The target was a bacterial DUF3786 domain-containing protein.

Target sequence: MSHDSEIFEKYYNDYCNRIAEIDFALIKDKIGVEHDGDQMVIRFFSSDYIISGKGISDASGRRPDYMICVILAKYILLCPDQFHRYTEWVSFKDFKRTSHFTNVNYFSSDTEQVILKHFSGKLDDLADASEKMGGFRPEVDMAYDLSMQFDVLPRISLLLLFNDSDEEFPAQCTVLFQKHAEYYLDPESLAMTSAILAKRLQETSQDF

Starting minibinder sequence: SEELEEQLEELEDAADFLVEAIKEGDEEALEELVHFLLWMGFIMEIDPDVNNERMQKKYEEVMQFAEDAINQ

All structures and binding effects described here were computed rather than measured.

## Variant 1: I70->L

Binder I70, in helix 3, rested against target I7, K10 and Y11. The predicted verdict on I70->L was an equivalent binder. Leucine traded target Y11 for E6, apparently an even exchange, and the starting design remained the running best.

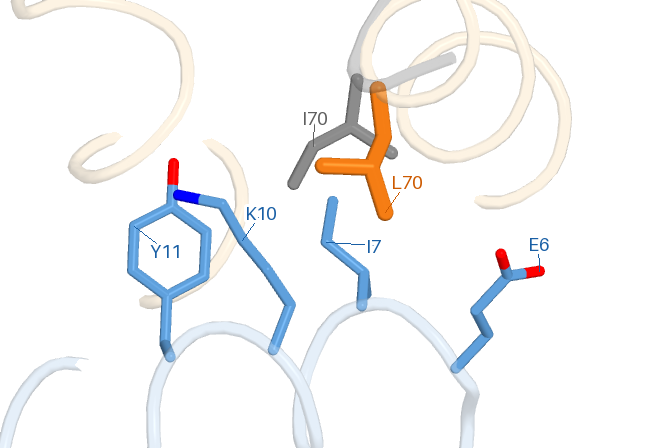
I70->L beside target E6, I7, K10 and Y11, with the old side chain gray, the new one orange and target residues blue. Dashes in these pictures mark polar contacts in a single prediction; a bond that most other predictions lack is treated as absent in the text.

## Variant 2: W39->Y

Binder W39, in helix 2, lay against target F107, A191, M192 and A195. With W39->Y, predicted affinity improved, and the change was kept. Tyrosine gave up target A195 but hydrogen-bonded to D110, probably suiting a site where a hydrophobic surface meets a carboxylate.

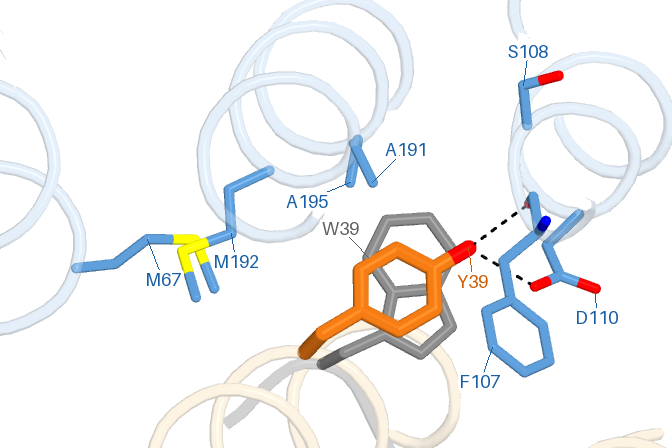
W39->Y among target F107, D110, A191, M192 and A195.

## Variant 3: Y39->F

Y39->F removed the binder hydroxyl that reached target D110. It weakened predicted binding, so tyrosine stayed. Phenylalanine still touched target F107, A191 and M192 but lost D110, suggesting that the polar tip added something the ring alone could not.

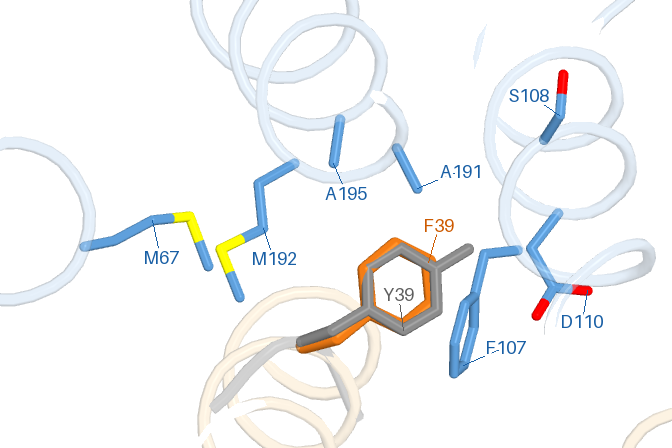
Y39->F among target F107, D110, A191 and M192.

## Variant 4: F36->Q

Binder F36 only grazed target E188. F36->Q was modelled as an equivalent binder and was not kept. Glutamine hydrogen-bonded to target T102 and E188, but binder Q7, H35 and Y39 lost hydrogen bonds, perhaps cancelling the gain.

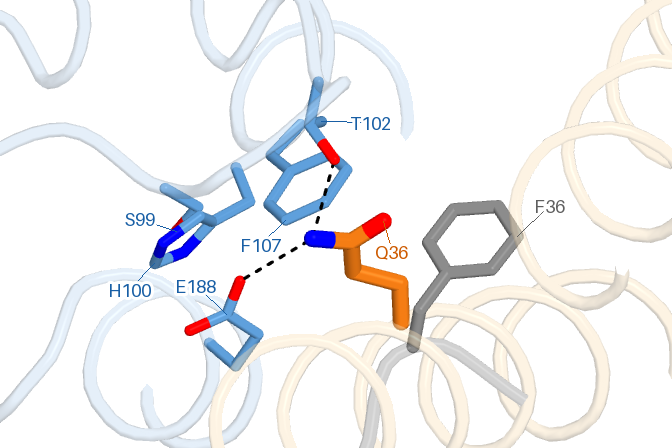
F36->Q near target T102, F107 and E188.

## Variant 5: E10->D/V34->A/I70->L

Binder E10 brushed target Y106 and F107, V34 met target I7, F8 and Y11, and I70 met target I7, K10 and Y11. Predicted affinity was maintained, and the running best stood. Binder D10 settled against target Y106, and L70 again shifted toward target E6. Alanine kept valine's partners, suggesting that position 34 needed little bulk.

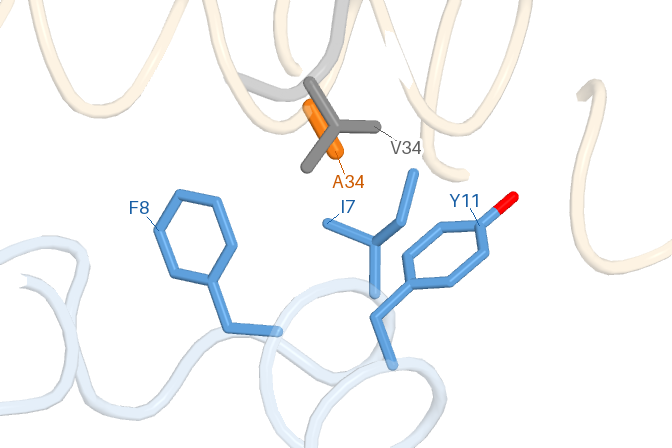
V34->A against target I7, F8 and Y11.

## Variant 6: E10->D/V34->A/H35->M

The same changes at 10 and 34 came with replacement of binder H35, which hydrogen-bonded to target Y15 and touched V70, E188 and M192. The combination strengthened predicted binding and became the running best.

Methionine kept those neighbours, replacing the hydrogen bond with packing, while binder L30 and L37 gained target I7 and F8, respectively. A flexible, nonpolar chain may have fitted better beside target V70 and M192. Comparison with variant 5 pointed toward H35->M, although it was never tested alone.

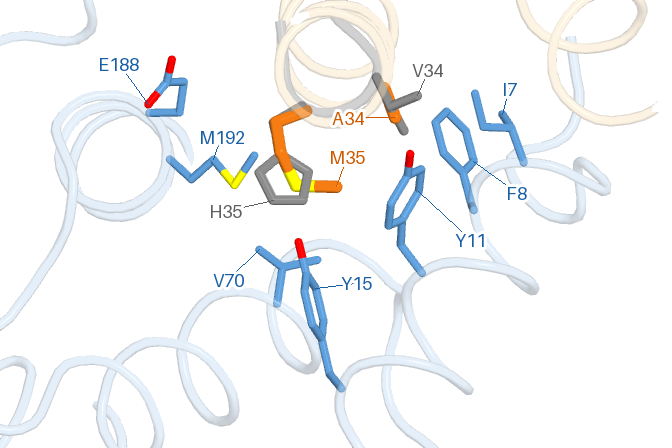
H35->M/V34->A near target I7, Y11, Y15, V70 and M192.

## Variant 7: A34->V/Y39->F/F42->Q

Binder A34 touched target I7 and Y11, Y39 hydrogen-bonded to target D110 and the F107 backbone, and F42 covered target M67, A195, I196 and K199. The computed verdict was a greatly impaired binder, which was discarded. Binder F39 lacked those hydrogen bonds, and Q42 retained only target M67. Losing polar anchoring and hydrophobic coverage together was the likely cause.

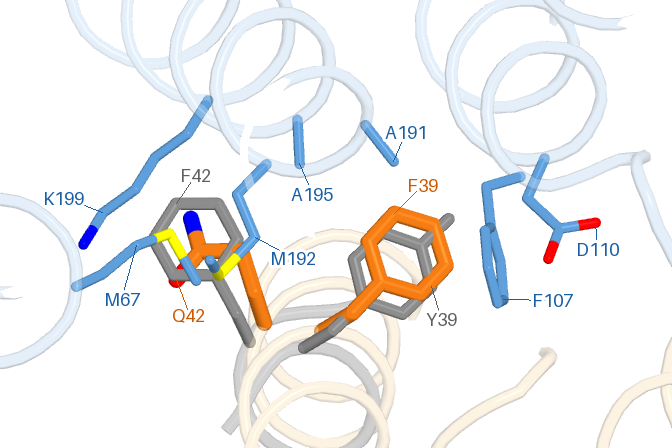
Y39->F/F42->Q among target M67, F107, D110, A195 and K199.

## Variant 8: F17->V/A34->S/F42->W

Binder F17 skimmed target H100, A34 met target I7 and Y11, and F42 occupied the patch around target I196. Expected affinity held level, and nothing was carried forward. Valine made no lasting contact, and serine kept alanine's partners. Tryptophan lost target I196 and K199 but reached T111 and hydrogen-bonded to the A195 backbone, possibly in compensation.

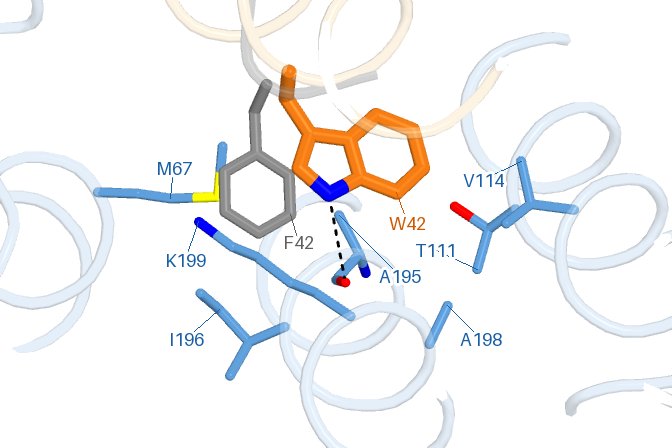
F42->W among target M67, T111, A195, I196 and K199.

## Variant 9: L30->W

Binder L30 leaned on target I7. L30->W weakened modelled binding and was dropped. Tryptophan found no new partner, while binder M35, Y39 and E67 lost packing against target Y15, A191 and E6, respectively. The large ring may have nudged the interface out of alignment.

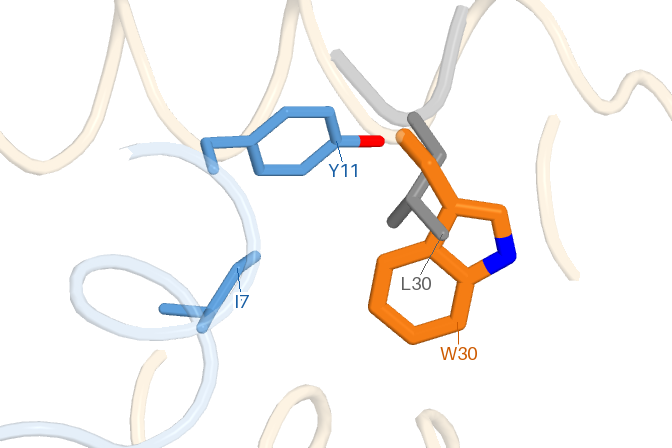
L30->W beside target I7 and Y11.

## Variant 10: Q7->R/F17->V/A34->L

Binder Q7 hydrogen-bonded to target D110, F17 grazed target H100, and A34 faced target I7 and Y11. The prediction was a greatly impaired binder, so the running best stood. Arginine formed a salt bridge with target D110 but approached the positive K117, and valine had no stable partner. Leucine added target F8, while binder L30 lost target I7 and binder E31 lost its backbone hydrogen bond with target Y11. Crowding at position 34 was plausible, though that change was not isolated.

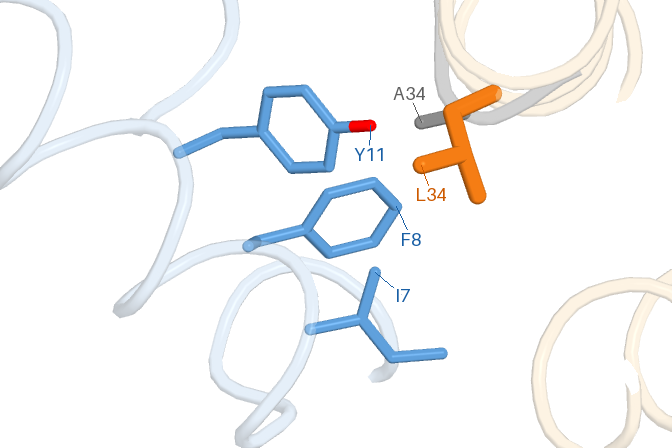
A34->L against target I7, F8 and Y11.

## Variant 11: E31->Q/A66->F/E67->R

Binder E31 paired with target K74 and hydrogen-bonded to Y11 and Y15. Binder A66 scarcely reached target I7, and E67 hydrogen-bonded to target S5 and the E6 and I7 backbone. Predicted affinity worsened sharply, and the changes were discarded.

Glutamine lost the salt bridge and hydrogen bonds, phenylalanine pressed on target I7 and Y11, and arginine paired with target D4. The lost network at 31 or the added bulk at 66 may have mattered, but the effects could not be separated.

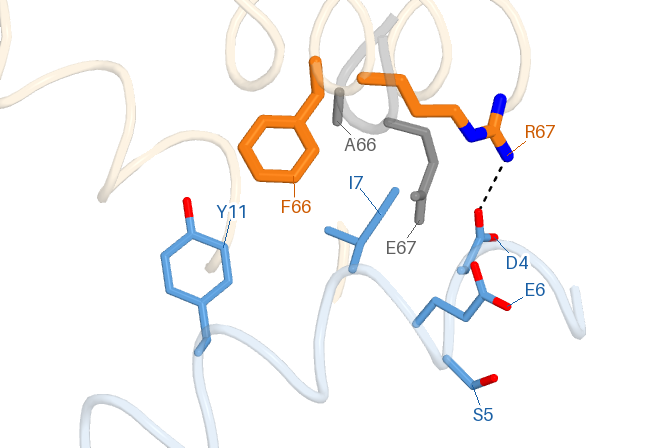
E67->R/A66->F near target D4, S5, E6, I7 and Y11.

## Variant 12: Q7->R/F36->H/N71->H

Binder Q7 and N71 hydrogen-bonded to target D110 and E6, respectively, while binder F36 brushed target Y106. The changes left predicted binding about unchanged and were not kept. Both histidines preserved the old contacts. Arginine's salt bridge to target D110 was perhaps offset by repulsion from target K117.

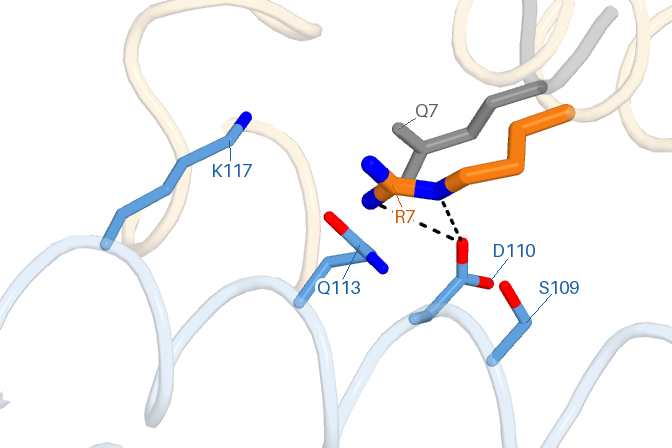
Q7->R near target D110, Q113 and K117.

## Variant 13: F42->Y/E45->N/E67->V

Binder F42 covered the patch around target I196, E45 formed a salt bridge with target K199, and E67 bonded along target S5 to I7. The computed verdict was an equivalent binder, leaving the running best in place. Tyrosine kept all of phenylalanine's partners, whereas asparagine and valine made only glancing contacts. The lost polar interactions may have been worth little, as is common where water competes for them.

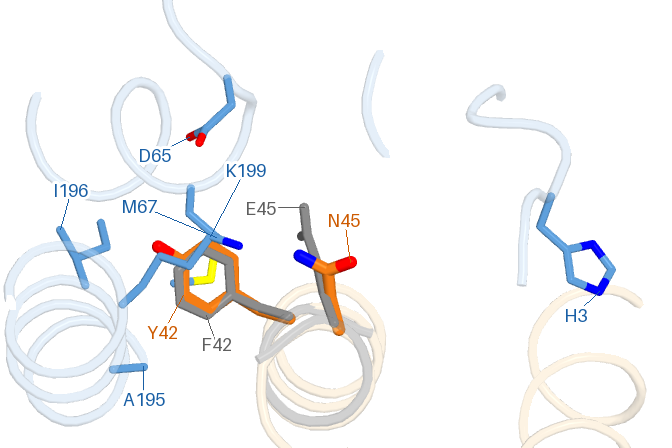
F42->Y/E45->N near target M67, A195, I196 and K199.

## Variant 14: N51->S

Binder N51 sat in a loop without persistent target contact. With N51->S, predicted affinity was maintained, and asparagine stayed. Serine also found no partner, which probably explained the indifference.

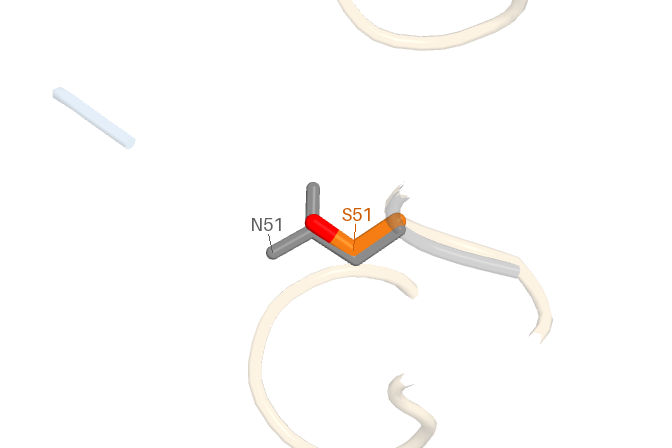
N51->S, with no target residue near enough to draw.

## Variant 15: F17->L/E60->I/E67->L

Binder F17 skimmed target H100, E60 had no regular partner, and E67 bonded along target S5 to I7. The changes left modelled binding essentially unchanged and were not adopted. Binder L17 remained marginal, I60 stayed unengaged, and L67 lay against target H3 and E6. Again, the hydrogen bonds at 67 seemed dispensable.

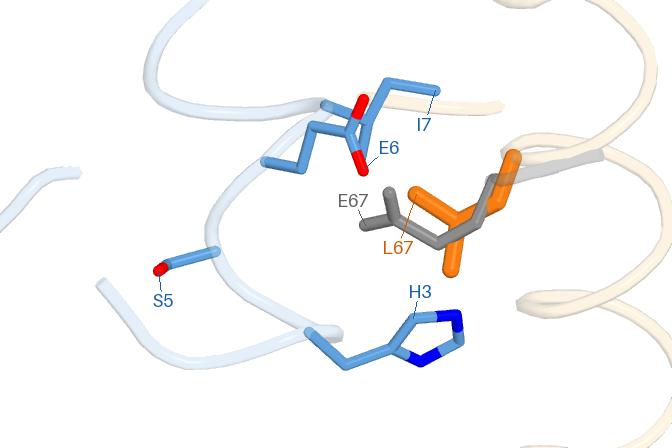
E67->L beside target H3, S5, E6 and I7.

## Variant 16: A21->I/F42->Y/E45->D

Binder A21 had no lasting contact, F42 covered target M67, A195, I196 and K199, and E45 paired with that lysine. Expected affinity was maintained, and the running best stood. Isoleucine reached target H100, and aspartate exchanged the salt bridge for a hydrogen bond to the target M1 backbone. Tyrosine again preserved the ring's contacts, probably the more important feature here.

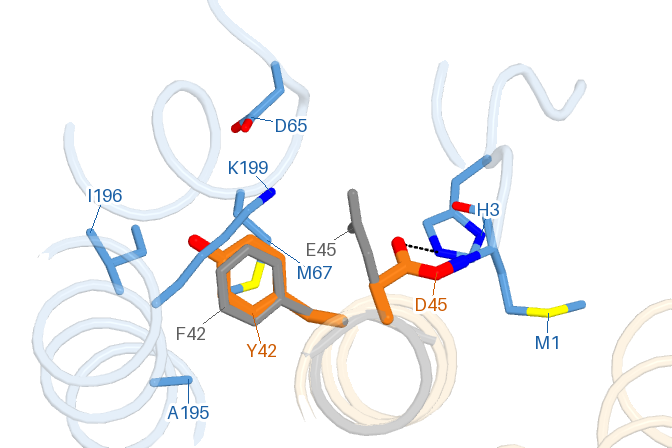
F42->Y/E45->D near target M1, M67, I196 and K199.

## The overall best

The best design carried E10->D/V34->A/H35->M/W39->Y and was predicted to bind far better than the start, with a confidently modelled interface.

Final sequence: SEELEEQLEDLEDAADFLVEAIKEGDEEALEELAMFLLYMGFIMEIDPDVNNERMQKKYEEVMQFAEDAINQ

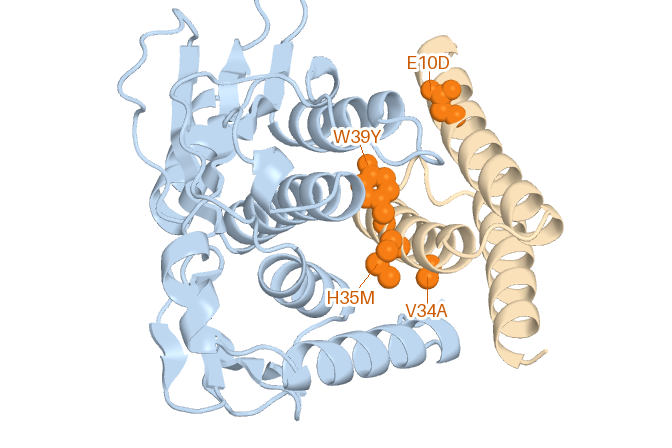
The final complex, with the target pale blue, the binder pale orange and side chains differing from the start as orange spheres.

## What the predictions favored

The predictions favored an interface carried by binder helix 2. Position 39 preferred tyrosine, with its ring on target F107 and its hydroxyl at D110. Position 42 accepted each aromatic tried against target M67 and A195. Methionine at 35 and a small residue at 34 were favored in combination. Binder E31 supplied an acid for target K74, while L38, never varied, lay against target F8, Y66, M67 and M192.

The clearest things to avoid were losing the hydroxyl at 39 and placing tryptophan at 30. Combined changes also cautioned against bulk at 34 or 66, near target I7 and Y11, and against glutamine at 31 or 42. Binder positions 36, 45, 51 and 70 tolerated the substitutions tried, but with no predicted gain.